Editing a nanobody against a Flustrina 2'-phosphotransferase

Target, the 2'-phosphotransferase or possibly one domain of it: MASGSPLKPNKSGPTHNVKLSKLLSYILRHGAEKEGLHMLPSGYVKVEDLLKHPKFKGYNLDNIRLVVQNNSKQRFQLNEDGAEALIRANQGHSIDVPDLELTKLEPGEIEFAIHGTYEKCVSSIKEKGLSRMRRQHIHMVVDELQPGKVVSGARQSCDYVVRINVAKAQKDGLEFFKSKNNVILCPGDENGVILPKYFYSIHPRIF

Starting nanobody: QVQLVESGGGLVQPGRSLRLSCAASGYTLDWAAVAWYRQAPGKQRELVASIAGGGSTDYADSVKGRFTISRDNGKNTVYLQMNSLKPEDTAVYYCNVGIGYYWGQGTQVTVSS

This is the structural model for those sequences.
Amino acid sequence: MASGSPLKPNKSGPTHNVKLSKLLSYILRHGAEKEGLHMLPSGYVKVEDLLKHPKFKGYNLDNIRLVVQNNSKQRFQLNEDGAEALIRANQGHSIDVPDLELTKLEPGEIEFAIHGTYEKCVSSIKEKGLSRMRRQHIHMVVDELQPGKVVSGARQSCDYVVRINVAKAQKDGLEFFKSKNNVILCPGDENGVILPKYFYSIHPRIF
Amino acid sequence: QVQLVESGGGLVQPGRSLRLSCAASGYTLDWAAVAWYRQAPGKQRELVASIAGGGSTDYADSVKGRFTISRDNGKNTVYLQMNSLKPEDTAVYYCNVGIGYYWGQGTQVTVSS
Repeated sequence: MASGSPLKPNKSGPTHNVKLSKLLSYILRHGAEKEGLHMLPSGYVKVEDLLKHPKFKGYNLDNIRLVVQNNSKQRFQLNEDGAEALIRANQGHSIDVPDLELTKLEPGEIEFAIHGTYEKCVSSIKEKGLSRMRRQHIHMVVDELQPGKVVSGARQSCDYVVRINVAKAQKDGLEFFKSKNNVILCPGDENGVILPKYFYSIHPRIF
Repeated sequence: QVQLVESGGGLVQPGRSLRLSCAASGYTLDWAAVAWYRQAPGKQRELVASIAGGGSTDYADSVKGRFTISRDNGKNTVYLQMNSLKPEDTAVYYCNVGIGYYWGQGTQVTVSS
């Protein structure tokens, strides 16, 4: 008897990997509930449920493994330790993820963090501060100050750096967190904003 | 190219005042973090005062209440107002921008009878 089970549909190649990555980002950060996908309190979704969803037609688990493995910014975590594969976004959620694996930073753990931005945004940031917008957090990286050195750690495409005094902000009640991939996260104040009074400096990325 | 020029130093008697200026060219001090350091003979350079881009200031304990750092963006200049000067304030005072990246040449302050 010939095998009655054809190979599962498979979309592969660079264009499909980019499409799958964007789709995963949408679902895992923003759209799971709207799309009828059950998300655990930890932010994990069953890969089986994803692959059954119409928007994932033509993808399989190997496609997901490749996207997760090849993502240089480690946007996703794939857990295959249990009976079912689970996947989540590590940060960037607009939806509530009450058990997201974030470590709260205690006062004194870091003194500064940096947020990369663009020259066209600088005027608004100076006036209004940094807003989380529709996300749950403002995203930063640790500022490893080294006197006389060019600032590193911000996105390559950014041309300006906003340096935040984390210690000062924490004293005023703002909370900061670190994700598993070392992104620094702050929900902002009651309006979702880090106000300009917490900025240590705003300067071009390259002095 | 960036140039920081300190001025306003000199010889003064104890209890008098001086105002130091740090004028920048080739770099906009607006929203920059700017600091004054000082170095007395035989001692390490120490932070005296700083002003963050957002306006908050910080001072060494030895100068709190006597020294005031301020910024004039229109002149691209940062000032250090030094009141009630003491002999122990004698040092070369340096302006710094960029957390150690740009330094001025320094201006001598001597407080002596």

Both chains are numbered sequentially, with no antibody scheme. The structures and binding outcomes here are computed predictions, not measurements.

The site centres on a target strand running from Tyr200 to His203, with Lys126, Arg163, Pro196, Phe199 and Phe207 around it. The nanobody makes backbone hydrogen bonds from Trp31 in CDR1 to target Ile202, and from Gly53 and Gly54 in CDR2 to target Tyr200 and Phe199. CDR3 reaches toward target Gly148 and Phe207. Each variant is compared with the working design, the best so far, and its edits are kept only if it does better.

The first variant pairs Y27R with S56D. Binder Tyr27 packs on target Phe207, while Ser56 only grazes target Lys168. The modelled interface holds about level. Arg27 lies against target Pro204 and hydrogen-bonds to the Ile206 backbone, and Asp56 forms a salt bridge with Lys168. These exposed polar contacts may only repay the cost of displacing water.

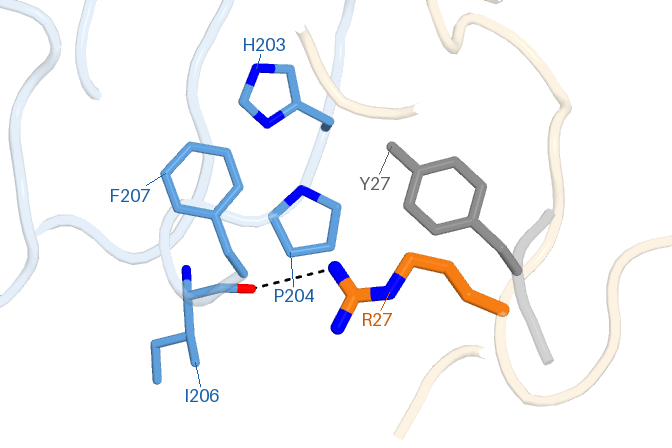
Y27R beside target Pro204, Ile206 and Phe207, with the old side chain gray, the new one orange and target residues blue. Here and below, any dashes link polar atoms that lie close in one sampled model; the text follows the consensus of the predictions, so the two can differ.

Next come W31Y and A52Y. Binder Trp31 nestles among target Lys126, Pro196, Phe199 and Ile202, and Ala52 rests on target Tyr200. The modelled interface deteriorates sharply, and no reliable pose emerges. Tyrosine may fill the tryptophan's hollow poorly, or a ring at 52 may crowd Tyr200.

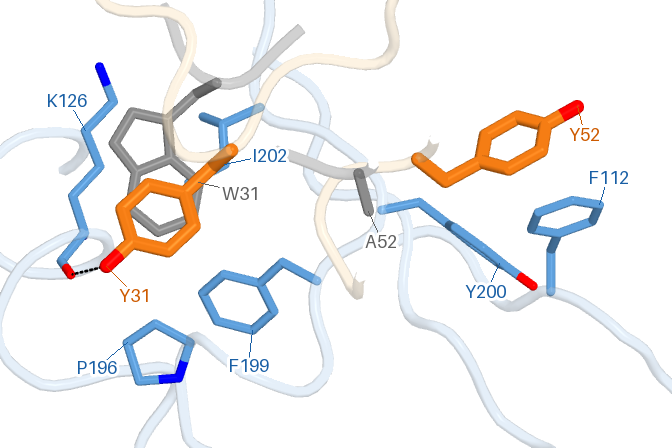
W31Y and A52Y with target Lys126, Pro196, Phe199, Tyr200 and Ile202.

G98D and I99L both alter CDR3. Binder Gly98 brushes target Phe207, and Ile99 packs on target Arg163 and Tyr200 while its backbone bonds to Gly148. Little changes in the modelled interface. Asp98 meets target His203, and Leu99 keeps both packing partners and adds target Phe112. The Gly148 bond goes, however, and binder Tyr27 and Tyr101 leave Phe207, so gains and losses plausibly cancel.

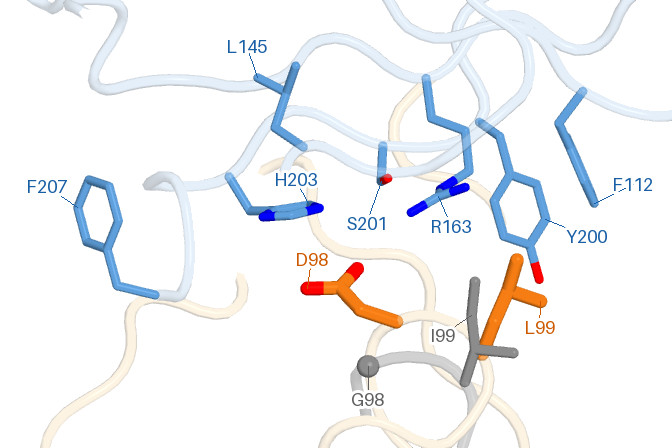
I99L and G98D near target Phe112, Arg163, Tyr200 and His203.

D30N and S56N install two amides. Binder Asp30 has a salt bridge to target Lys126, and Ser56 sits at the fringe of target Lys168. The modelled interface deteriorates severely, leaving the nanobody without a dependable placement. Losing the charge pair is one possibility, but the contacts do not establish why such mild edits cost so much.

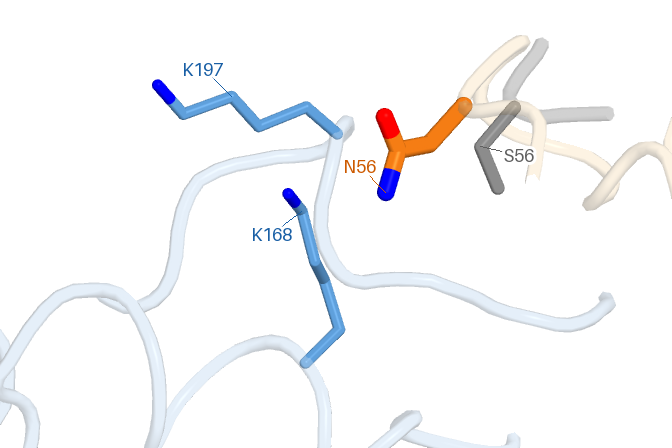
S56N near target Lys168 and Lys197.

D30E lengthens the acid paired with target Lys126, and I99V shortens the side chain on target Arg163 and Tyr200. The modelled interface is essentially unchanged. Glu30 finds no lasting partner, and Val99 keeps only Tyr200. The salt bridge therefore appears dispensable, which weakens it as an explanation for the previous variant.

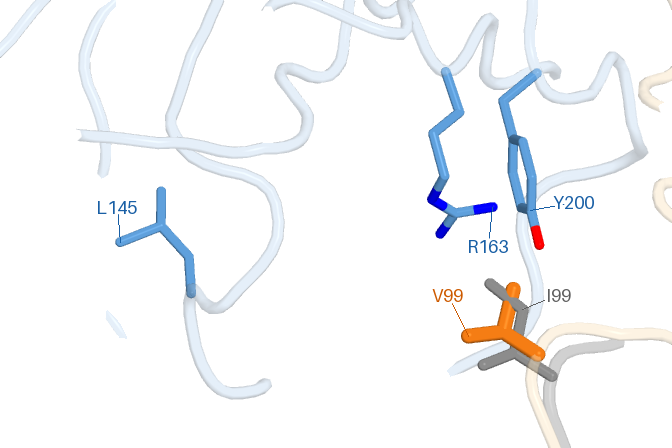
I99V with target Leu145, Arg163 and Tyr200.

A52D puts an acid where binder Ala52 meets target Tyr200, and Y102L replaces a ring lying on target Phe207. The modelled interface neither improves nor deteriorates appreciably. Asp52 still packs on Tyr200, while Leu102 has no regular contact. Position 52 seems to accept a short charged side chain, and the ring at 102 appears to contribute little.

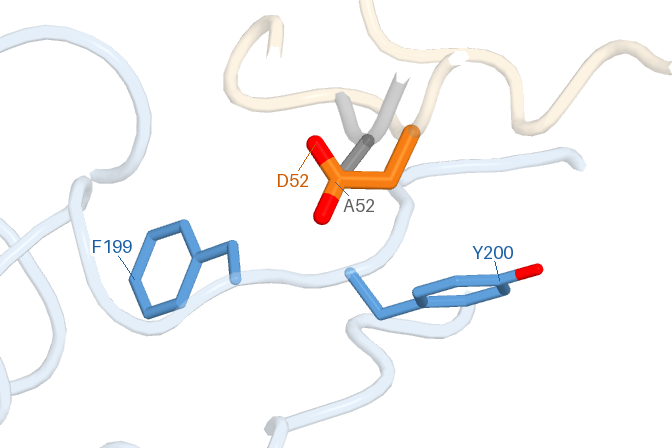
A52D beside target Phe199 and Tyr200.

A33R is combined with I99V. Binder Ala33 and Ile99 both press on target Tyr200, with Ile99 also touching Arg163. The modelled interface deteriorates greatly, and the pose becomes uncertain. Valine was tolerated alongside D30E, so suspicion falls on Arg33, which is probably too long for the space against Tyr200 and brings positive charge near Arg163.

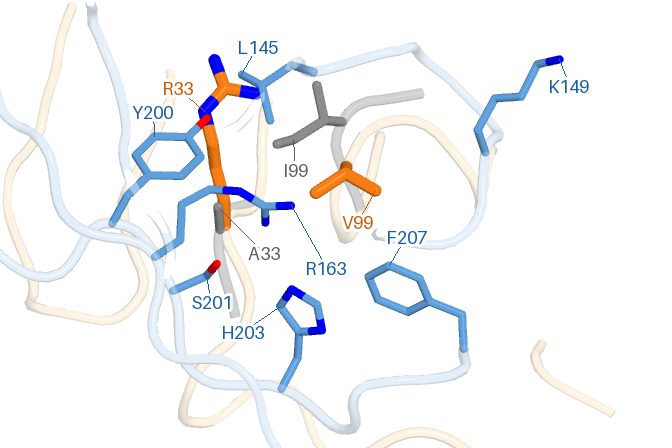
I99V and A33R, overlaid on the working design's pose, near target Arg163, Tyr200 and Ser201.

D30G and A32S change CDR1, where Asp30 pairs with target Lys126 and Ala32 just reaches target Ser201. A large deterioration of the modelled interface follows, with no trustworthy pose. Glycine may loosen the loop that presents binder Trp31, although the serine's role cannot be separated out.

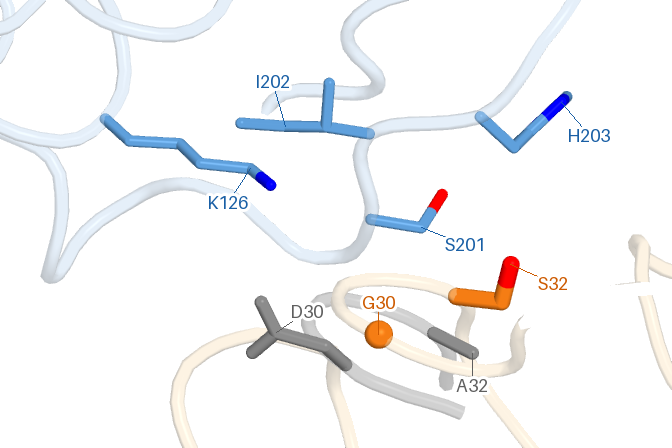
A32S and D30G with target Lys126, Ser201, Ile202 and His203.

W31D replaces the indole lying among target Lys126, Pro196, Phe199 and Ile202. Its companion, G100Y, adds a ring where binder Gly100 skims target Pro147 and Gly148. The modelled interface deteriorates heavily, and the nanobody has no settled position. A small acid would be a poor match for that largely nonpolar hollow, even with a lysine nearby, and Tyr100 may also obstruct CDR3.

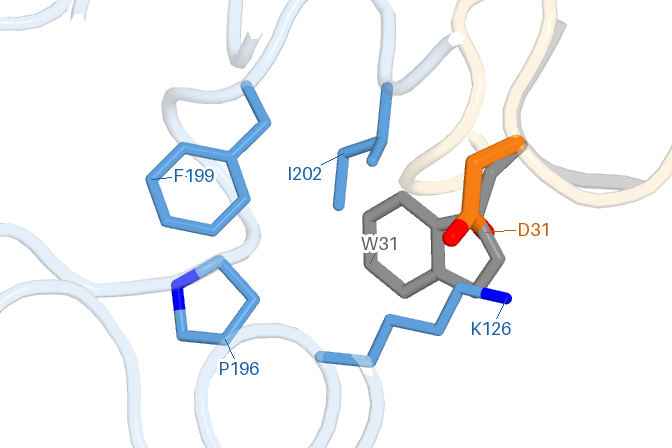
W31D, overlaid on the working design's pose, with target Lys126, Pro196, Phe199 and Ile202.

W31Y returns with A33F, changing the binder residues that cover the hollow by target Phe199 and the ring of target Tyr200. The modelled interface deteriorates drastically, with no credible pose. Every replacement of Trp31 has fared this way, as have both enlargements of Ala33. Both positions look sensitive to size, though neither has been edited alone.

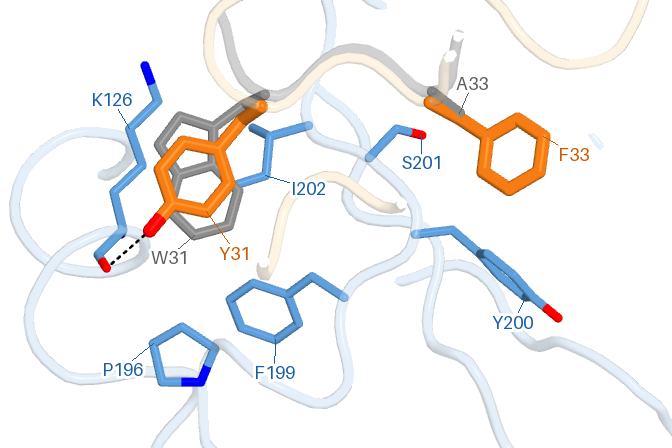
W31Y and A33F with target Pro196, Phe199, Tyr200 and Ile202.

G98Y adds a ring at a glycine that hardly reaches target Phe207, and Y101K removes one that packs on target Gly148 and Phe207. The modelled interface stays much as it was. Tyr98 lies against target His203, and Lys101 makes no persistent contact. This part of CDR3 seems permissive, with one ring perhaps making up for the other.

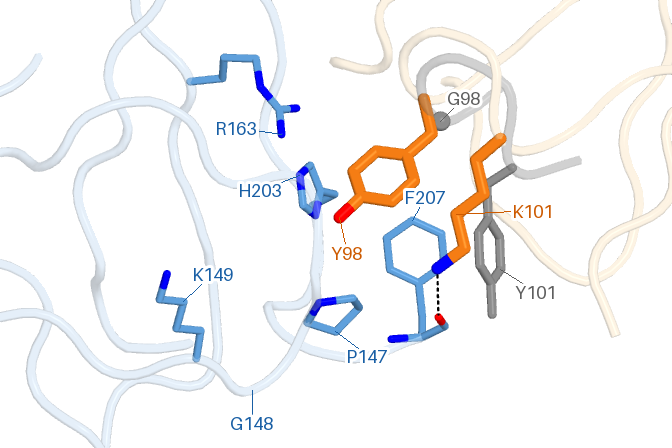
G98Y and Y101K near target Gly148, His203 and Phe207.

Y27R is now paired with G54A. Binder Tyr27 rests on target Phe207, and the Gly54 backbone bonds to target Phe199. The modelled interface shows no real change. Arg27 touches target Pro204 and Phe207 and bonds to the Ile206 backbone. Ala54 packs on target Lys197, but the Phe199 bond disappears and binder Trp31 slips off Pro196. Added contacts at the edge may be offset by a looser centre. The working design is still the starting sequence.

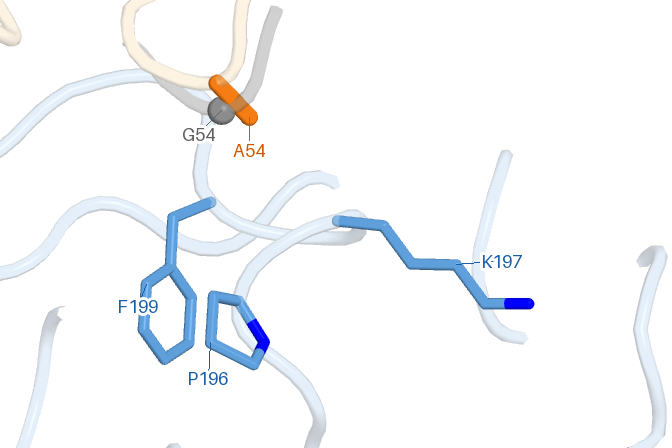
G54A beside target Pro196, Lys197 and Phe199.

A32Q and G100A enlarge two lightly engaged residues, Ala32 by target Ser201 and Gly100 by target Pro147 and Gly148. The modelled interface improves, and this variant becomes the working design. Gln32 hydrogen-bonds to the backbone of target Ile202, while Ala100 has no stable partner and binder Tyr27, Tyr101 and Tyr102 stop packing on Phe207. Glutamine plausibly reaches a strand that alanine or serine cannot secure, but alanine at 100 could also help by restraining CDR3.

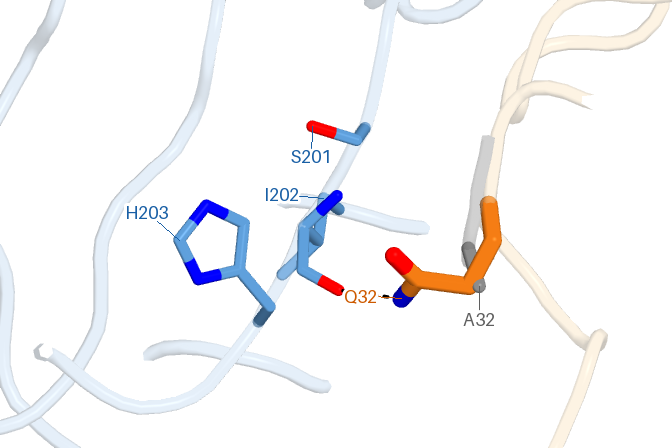
A32Q with target Ser201, Ile202 and His203.

On this background come A52G and G53T. Binder Ala52 now lightly touches target Phe199 and Tyr200, and Gly53 holds its backbone bond to Tyr200. The modelled interface deteriorates markedly, and no convincing pose remains. A branched threonine may not fit so close to the strand, or may resist a turn that glycine allows. Extra flexibility at 52 could contribute too.

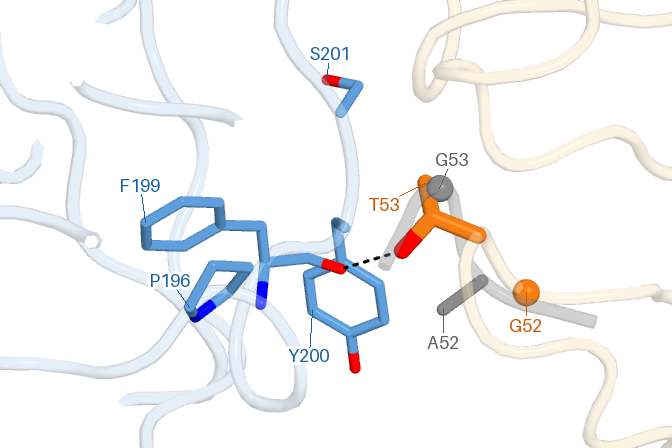
G53T and A52G near target Phe199, Tyr200 and Ser201.

D30E is tried with G98P. In the working design, Asp30 no longer has a steady partner, and Gly98 only skirts target Tyr200. The modelled interface improves, and both edits are carried forward. Neither new side chain gains a contact, but binder Ile99 now packs on target Tyr200 and Phe207. Proline may stiffen CDR3 in a shape that presents Ile99 well, although a contribution from Glu30 cannot be excluded.

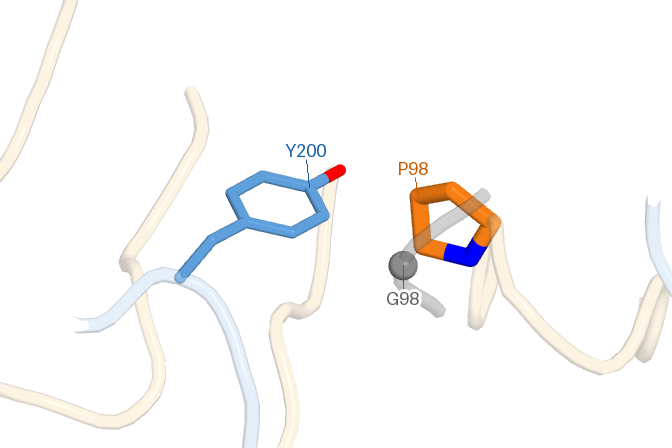
G98P next to target Tyr200.

Y27F removes the hydroxyl from a ring now at the margin of target Phe207, and Y101G removes a side chain packed on target Pro147. The modelled interface improves, so both edits join the working design. Phe27 and binder Ala100 pack on Phe207, while Gly101 has no consistent contact. A less polar ring at 27 and less bulk at 101 may together let the loops close around Phe207.

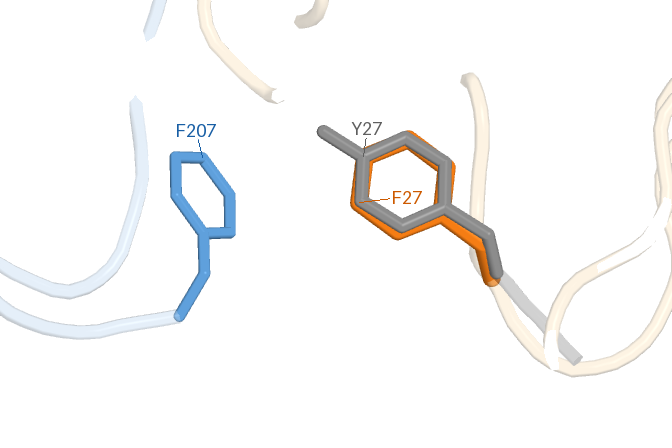
Y27F next to target Phe207.

The best design overall carries Y27F, D30E, A32Q, G98P, G100A and Y101G. Its modelled interface is confidently placed and greatly improved over the start.

Final nanobody: QVQLVESGGGLVQPGRSLRLSCAASGFTLEWQAVAWYRQAPGKQRELVASIAGGGSTDYADSVKGRFTISRDNGKNTVYLQMNSLKPEDTAVYYCNVPIAGYWGQGTQVTVSS

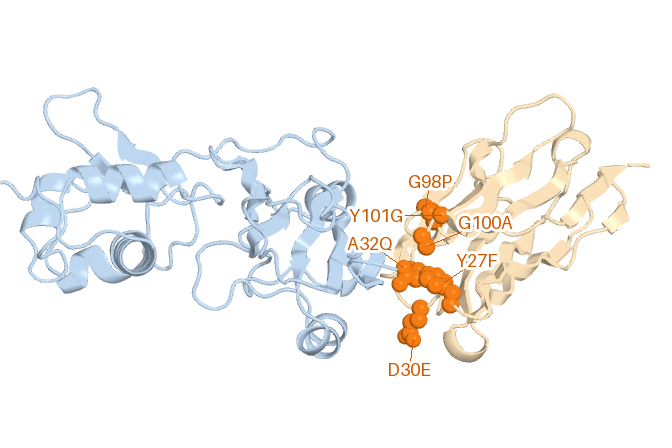
The whole final complex, with the target pale blue, the binder pale orange and side chains that differ from the start as orange spheres.

The predictions favor a binder that grips the target's Phe199 to Ile202 stretch through backbone hydrogen bonds and surrounds it with closely fitted, mostly nonpolar side chains. On the binder, that means tryptophan at 31 for the hollow formed by target Lys126, Pro196, Phe199 and Ile202, glutamine at 32 to bond to Ile202, small residues at 33 and 52 against Tyr200, and glycines at 53 and 54 along the strand. Binder Ile99, following Pro98, spans target Arg163, Tyr200, His203 and Phe207, while Phe27 and Ala100 also cover Phe207. Since the edits came in pairs, these preferences hold most firmly as a set.

The predictions argue against replacing Trp31, adding bulk at 33 or 53, or placing a large ring at 52. Asparagine or glycine at 30 also appears only in variants that deteriorate. Salt bridges to target Lys126 and Lys168 bring no clear predicted benefit, and the tyrosines at binder positions 101 and 102 need not touch the target.